# Designing a nanobody against peptide-methionine (R)-S-oxide reductase

The target is peptide-methionine (R)-S-oxide reductase from Astrocoeniina.

Target sequence: MKFCCDYFLLFIVLTVKRFLMGSEATKTEQEPYKVEFSEQELRERLTPQQYRVTQEKGTERAFTGELVNNKKAGVYRCVVCGKELFLSDTKFDSGSGWPSFWDTPTDGTVRKITDTSHFMTRTEVTCADCGAHLGHVFDDGPRPTGQRYCINSASLKFDPSKGKHD

Starting nanobody, numbered sequentially along its chain: QVQLQESGGGLVQPGGSLRLSCAASGFDISDANMYWVRQAPGEGREWVSVISAFRGKTYYADSVKGRFTIARDNVKNTLYLLMDSLKSDDTAVYYCAAGRPGAVNVDEAYHWGQGTQVTVSS

Computed backbone of the complex, before any changes:
């Protein structure tokens, strides 16, 4: 059984996170994001759940996201900036309760940030253009990449256009 | 109604080259992830290469990377596998397969061809 977010480990880490977060807050330096929006604009435009997920690194509850079971052909865009993030051709059923993808359309679509703030190492993924939190990537995914991008539905907007050009 | 027909296999010397073809009918190959999978005698199936549906991104197993090239011709509705620098370990029946975007188990939900034998022998 594959999981995007382990609620058991998250619960334990909340008590330890307060104690350790000061020492684990350092992360890899990142270039400034290409697109920025004011907090006021984002709060007006995004639902509270979208804001919590994308701006505050929240995780939606498993099996509650509207895109978990979406099997339509199309493009998954960043809900904040509209960037193409994932294509339907890499979406798969992981059994995790979150939308899962085994690849991005191009290198550099997301930024990968090491997250060691929980009793395990996870790799956070953010939109490369605007920095919106999307979820995490794991190395327990299917062929051909072995990767599983575990993404919050609330960070995505589905566009049923096919995206046939490469 | 969906059909996949492989061709182009045969006997080749080590270091040689072959081009496999997979003619598809009953669906548009650009709408499916397309796979080459091989099975050597007495072994399980081994994925070889994938070309993704919409954007045509290509993937290769480590055992063939740099030697094999997957390609598709959407006008002829045909998938290809160009095999160079063949080794005896490449001896297998090669199958093409088609699956919906997001399918993870090639063996369960896909259309399969009958296979074409590739034998690399001196």
């Amino acid at each position: 059984m594959k999981f995007c977010c382990d609620y058991f480990l998250l619960f334990i880490v909340l008590t330890v996170k307060r104690f350790l977060m000061g020492s684990e807050a350092t992360k890899t330096e990142q270039e400034p994001y290409k697109v920025e929006f004011s907090e006021q604009e984002l709060r007006e435009r995004l639902t509270p759940q979208q804001y919590r997920v994308t701006q505050e690194k929240g995780t939606e509850r498993a099996f509650t996201g509207e895109l978990v079971n979406n099997k339509k052909a199309g493009v998954y865009r960043c809900v904040v900036c509209g960037k193409e993030l994932f294509l339907s051709d890499t979406k798969f059923d992981s059994g995790s309760g979150w939308p899962s993808f085994w690849d991005t359309p191009t290198d550099g679509t997301v930024r990968k940030i090491t997250d060691t703030s929980h009793f395990m190492t996870r790799t956070e993924v953010t939109c490369a253009d605007c920095g919106a939190h999307l979820g995490h990537v794991f190395d327990d995914g299917p062929r051909p990449t072995g990767q599983r991008y575990c993404i919050n539905s609330a960070s995505l907007k589905f566009d049923p256009s096919k995206g046939k050009h490469d | 109604q969906v059909q996949l027909q492989e061709s182009g296999g045969g006997l080749v010397q080590p270091g040689g080259s072959l081009r496999l073809s997979c003619a598809a009918s009953g669906f548009d190959i650009s709408d499916a992830n397309m796979y080459w999978v091989r099975q050597a005698p007495g072994e399980g199936r081994e994925w070889v290469s994938v070309i993704s549906a919409f954007r045509g991104k290509t993937y290769y197993a480590d055992s063939v990377k740099g030697r094999f090239t997957i390609a598709r011709d959407n006008v002829k509705n045909t998938l290809y596998l160009l095999m160079d620098s063949l080794k005896s370990d490449d001896t297998a029946v090669y199958y093409c397969a088609a699956g919906r975007p997001g399918a993870v188990n090639v063996d369960e939900a896909y259309h399969w061809g009958q296979g074409t034998q590739v034998t690399v022998s001196s």

All structures and binding effects described here are predicted by computation, and none is measured in a laboratory.

## CDR3 and CDR2

The first design makes the change G102Q in the binder's CDR3, and it is predicted to be harmless. The glycine forms a backbone-to-backbone hydrogen bond with target D89, whereas the glutamine only grazes target K71 and D93. Binder F54 also loses its contact with target A73. The hydrogen bond therefore appears dispensable, but the longer polar side chain brings no advantage. The starting design remains the incumbent, the best so far and the base for the next change.

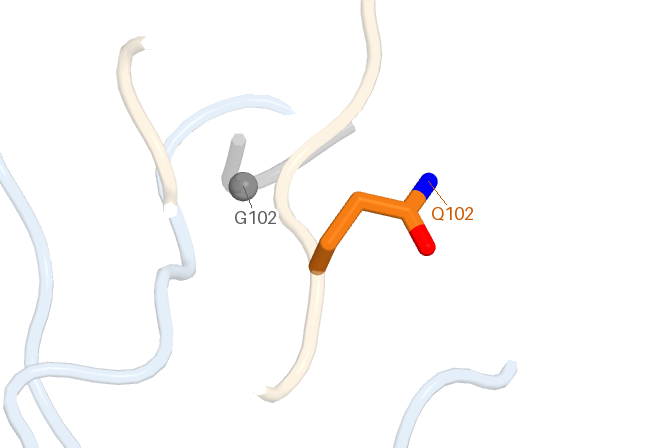
G102Q, with the old binder laid onto the new pose, the old side chain gray and the new one orange; target residues, blue in close-ups, are too distant to be drawn here. Here and below, any dashes link polar atoms that lie close in one sampled model; the description keeps to bonds found in a majority of the models.

R55K/V104L underperforms the incumbent in silico. In CDR2, R55 forms a salt bridge with target E84 and lies against target L87, while V104 in CDR3 rests on target F92 and P142. The new design cannot be placed reliably on the target, so its contacts are unknown. Keeping the charge at one position and the hydrophobicity at the other seems insufficient, though either change could be responsible.

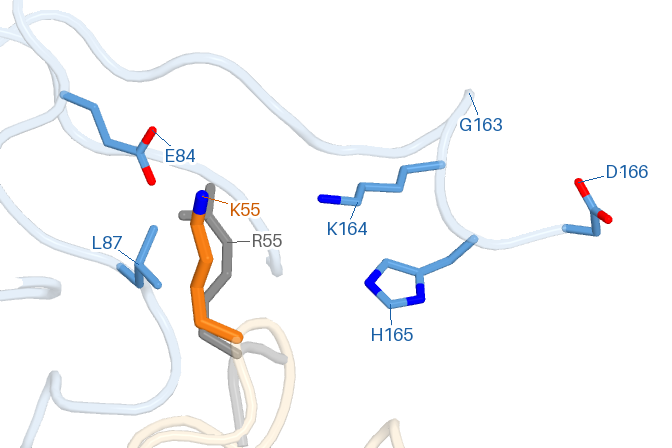
R55K, shown with target E84, L87 and G163 through D166.

F54L in CDR2 makes the nanobody more likely to bind, by the model. The phenylalanine contacts target A73 and D89. The leucine keeps the D89 contact, including a hydrogen bond from its backbone, and trades A73 for target L87 and K162. Binder V104 also picks up target W102. A smaller, branched side chain may fit better than a flat ring against L87 and the aliphatic stem of K162. This design becomes the incumbent.

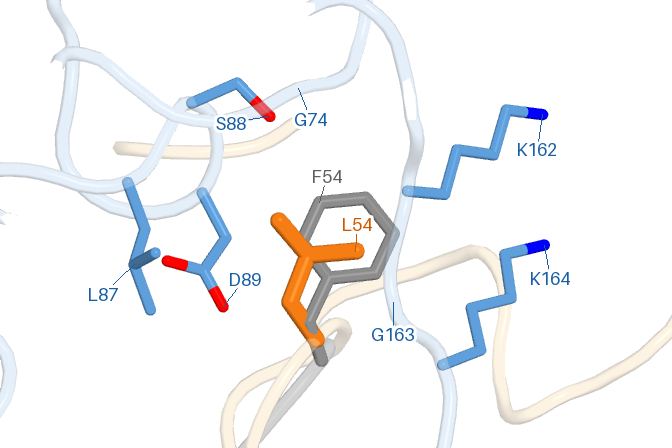
F54L, with target residues including L87, D89 and K162.

## Around target D89 and W102

N33Y in CDR1 is predicted to be harmful. The asparagine hydrogen-bonds to the backbone of target D89. The tyrosine also hydrogen-bonds to D89 and presses against it and target W102, but the binder shifts. Although binder K57 gains a salt bridge with target D107, binder S52 and A53 lose their hydrogen bonds to D89, and L54 leaves target L87. Accommodating the ring probably costs the neighboring CDR2 more than the new contacts return.

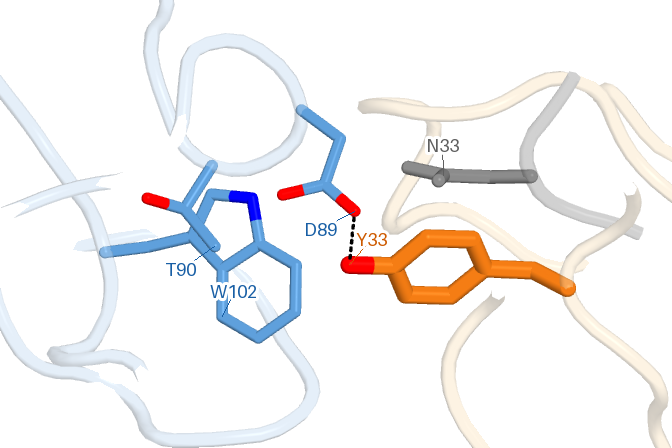
N33Y beside target D89, T90 and W102.

With N33G/Y59A, the design is far less likely to bind, by the model. The glycine removes the side chain that reaches the backbone of target D89. The alanine removes a CDR2 tyrosine that lies against target W102, P144 and T145 and hydrogen-bonds to target D103. No dependable binding arrangement emerges. Stripping away both polar and packing contacts is a plausible cause, but the share of each change is unknown.

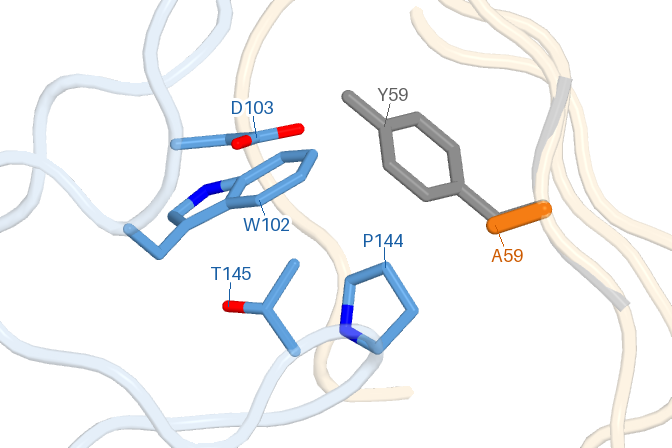
Y59A, with the variant laid onto the earlier design's pose, beside target W102, D103, P144 and T145.

The CDR2 pair S52T/L54V underperforms in silico. The threonine preserves the serine's hydrogen bond to target D89 and adds packing against D89 and W102, and binder V50 gains contact with target P144. The valine still meets target L87 and D89, but no longer touches K162 as the leucine does. Its shorter reach may outweigh the gains, or β-branched residues may suit this loop poorly. The pair does not separate these possibilities.

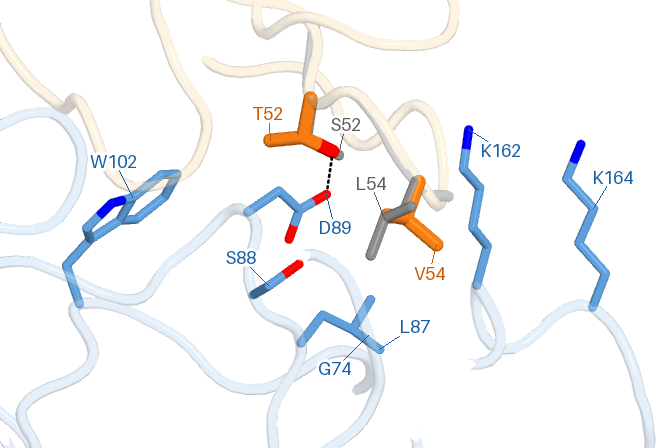
S52T/L54V, with target residues including L87, D89, W102 and K162.

## Along the CDR2 loop

G56K is predicted to be very harmful. Binder G56 has no consistent contact with the target, yet with lysine here the model finds no convincing placement for the nanobody. Lost contacts at this position cannot explain the result.

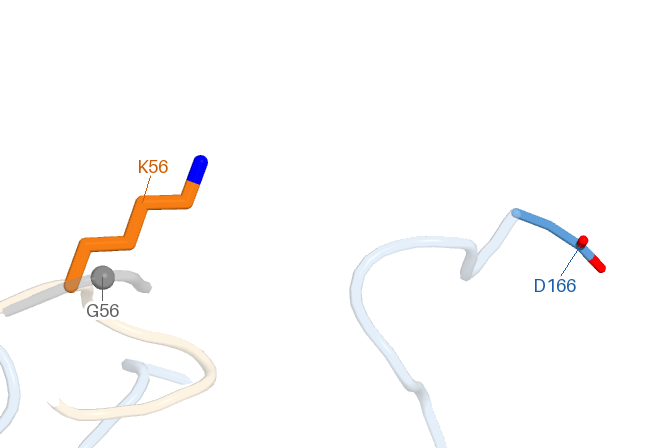
G56K near target D166.

G56R underperforms the incumbent by a wide margin in silico, and again the complex is poorly defined. Both replacements are long and positively charged, so bulk or charge could be at fault. Alternatively, the loop may need glycine itself, which adopts backbone angles that are costly for other residues.

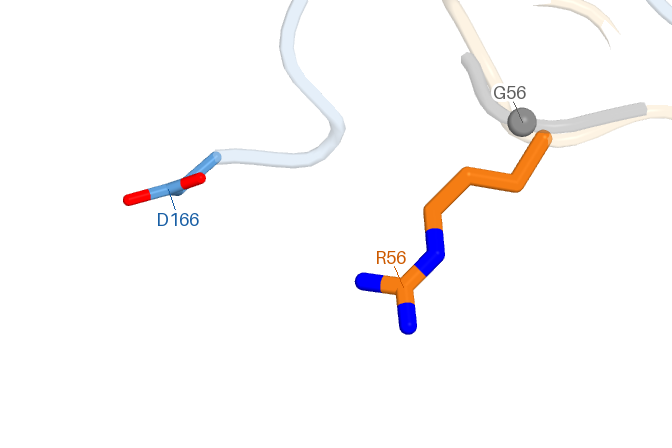
G56R near target D166.

S52Y leaves the nanobody less likely to bind, by the model. The serine's hydrogen bond to target D89 gives way to a tyrosine that lies against target T90, W102 and D103 and hydrogen-bonds to W102 and D103. Meanwhile, binder Y59 and V104 both lose contact with W102. The large ring seems to compete with its own neighbors for the same surface. The incumbent still carries F54L alone.

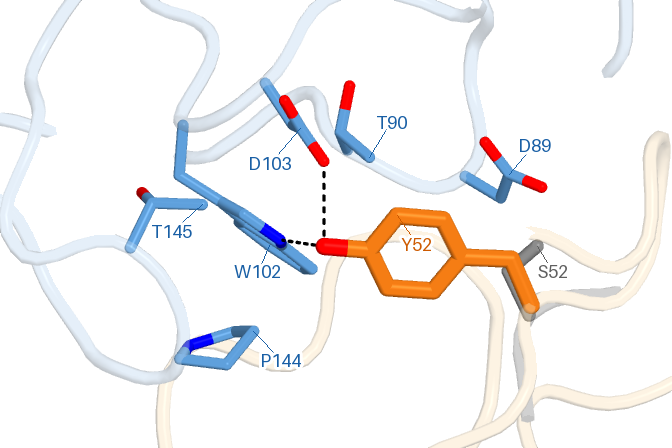
S52Y, with target residues including D89, T90, W102 and D103.

## The loops facing target A73 and D89

P101I/G102D in CDR3 outperforms the incumbent in silico. The proline contacts target D89, and the isoleucine extends that contact to target A73. The aspartate gives up the glycine's backbone hydrogen bond to D89 and settles against target K71. Elsewhere, binder V50 gains target P144, and binder S52 loses its hydrogen bond to D89. Added hydrophobic contact and an acidic group near a lysine could each contribute, so neither change can be credited alone. Both join F54L in the new incumbent.

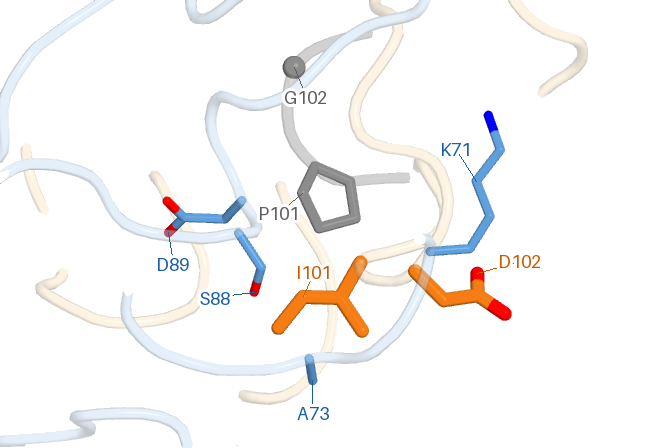
P101I/G102D, with the old binder laid onto the new pose, beside target K71, A73, S88 and D89.

A53L/I101P is predicted to be strongly harmful. At binder position 53 in CDR2, leucine makes the same contacts as alanine, touching target D89 and hydrogen-bonding to it through the backbone. The restored proline loses target A73 and only brushes S88 and D89, while binder V50 parts from target P144. The lost contacts suggest that I101 matters, but the extra bulk at position 53 may also carry a cost.

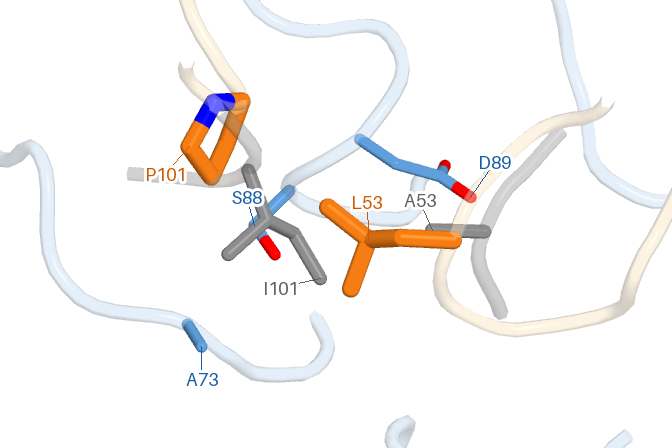
A53L/I101P beside target A73, S88 and D89.

By the model, S52L makes the design more likely to bind. In the incumbent, the serine has already lost its hydrogen bond and only skims target D89. The leucine sits against both D89 and target W102. The binder shifts, giving up the contact of framework W47 with target R143, that of V50 with target P144, and the backbone hydrogen bond from A53 to D89.

Replacing an underused hydroxyl with a nonpolar group beside a tryptophan plausibly outweighs those losses. Reaching W102 is not sufficient, however, since threonine and tyrosine also do so in the earlier designs. Leucine's shape may matter, as may the altered CDR3. The incumbent now carries S52L/F54L/P101I/G102D.

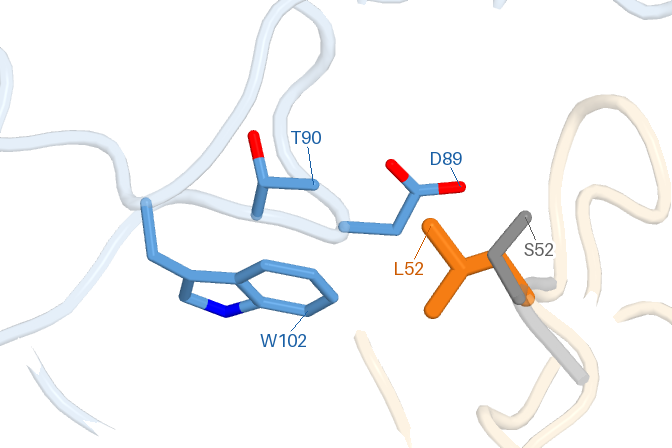
S52L beside target D89, T90 and W102.

## The margins of the contact surface

D28T/D102G underperforms this incumbent in silico. At binder position 28 in CDR1, neither residue keeps contact with the target. At position 102, the aspartate now only grazes target A73, and the glycine makes faint contacts with target S88, D89, K91 and F92. The binder moves, bringing its W47, I101 and V104 against target R143, S88 and F92, respectively. These contacts do not explain the decline. Both changes remove negative charge, which might matter near the target's lysines, but neither is tested alone.

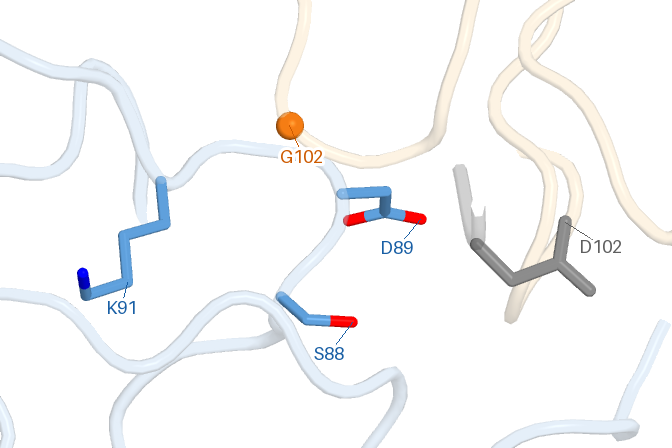
D102G, with the old binder laid onto the new pose, beside target S88, D89 and K91.

G56S in CDR2 makes the nanobody much less likely to bind, by the model. The glycine has no lasting target contact to lose, yet the serine design cannot be positioned with confidence. Because serine is small and neutral, length and positive charge cannot account for every result here. A more likely explanation is that the loop needs glycine's backbone freedom, or has no room for a side chain.

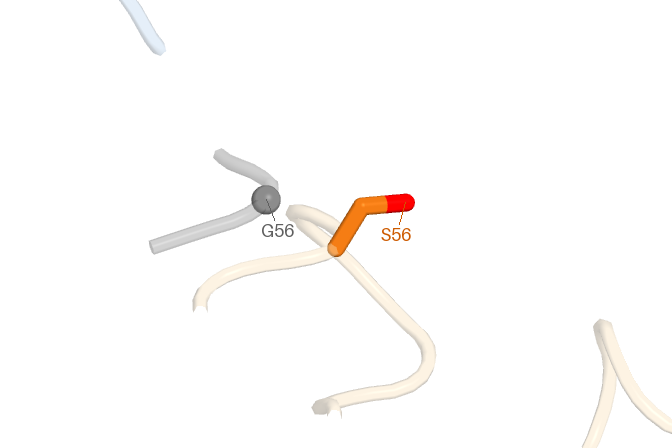
G56S, with no target residue near enough to be drawn.

A53L on its own is predicted to be harmful. The alanine only lightly touches target D89, and the leucine makes fuller contact while the binder shifts. Binder D102 gains a salt bridge with target K71 but also approaches target D93, where repulsion between like charges may offset the gain. This result suggests that A53L contributes to the decline of A53L/I101P too, although that design starts from a different incumbent.

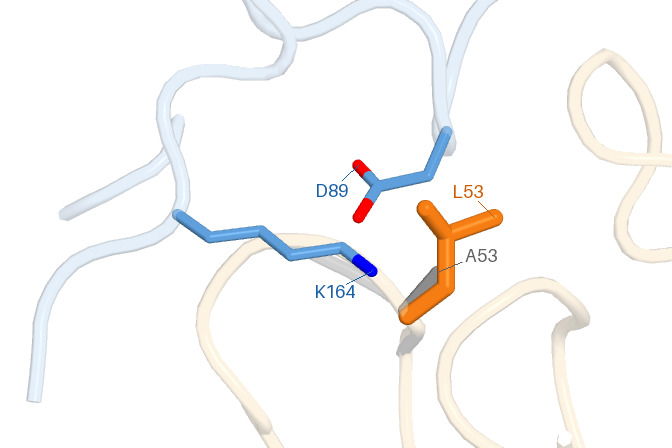
A53L beside target D89 and K164.

## The interface as a whole

The best design carries S52L/F54L/P101I/G102D. It far outperforms the starting nanobody in silico, and its interface is predicted with confidence.

Final sequence: QVQLQESGGGLVQPGGSLRLSCAASGFDISDANMYWVRQAPGEGREWVSVILALRGKTYYADSVKGRFTIARDNVKNTLYLLMDSLKSDDTAVYYCAAGRIDAVNVDEAYHWGQGTQVTVSS

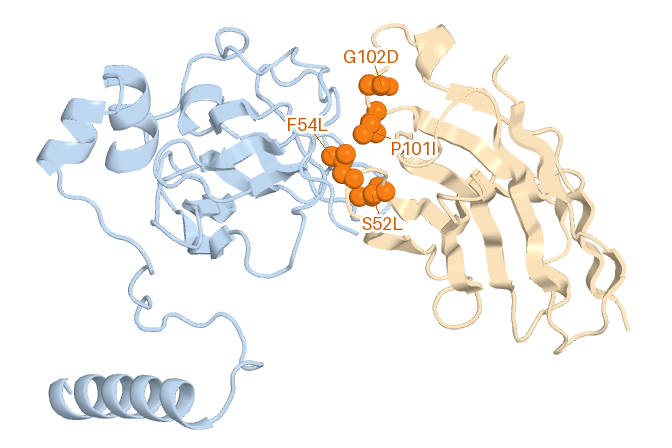
The whole final complex, with the target pale blue, the binder pale orange and the side chains that differ from the start as orange spheres.

The predictions favor a binder that surrounds target D89 and covers the nearby nonpolar surfaces, mainly through CDR2. Leucine suits binder position 52, against target W102, and position 54, against target L87, K162 and K164. In CDR3, the favored pair is I101, which reaches target A73 and D89, together with the acidic D102.

Retained residues supply much of the rest. Binder N33 hydrogen-bonds to the backbone of target D89. The aromatic Y59 spans target W102, D103, P144 and T145, and framework W47 also meets P144. Complementary charges pair binder D31 with target K162 and K164, binder R55 with target E84, and binder K57 with target D103. Of these residues, only N33 is changed on its own, so the case for the others rests largely on their modelled contacts.

The predictions most clearly favor keeping glycine at binder position 56. They disfavor tyrosine at 33 or 52 and leucine at 53, where added bulk gains local contact but appears to disturb the surrounding interface.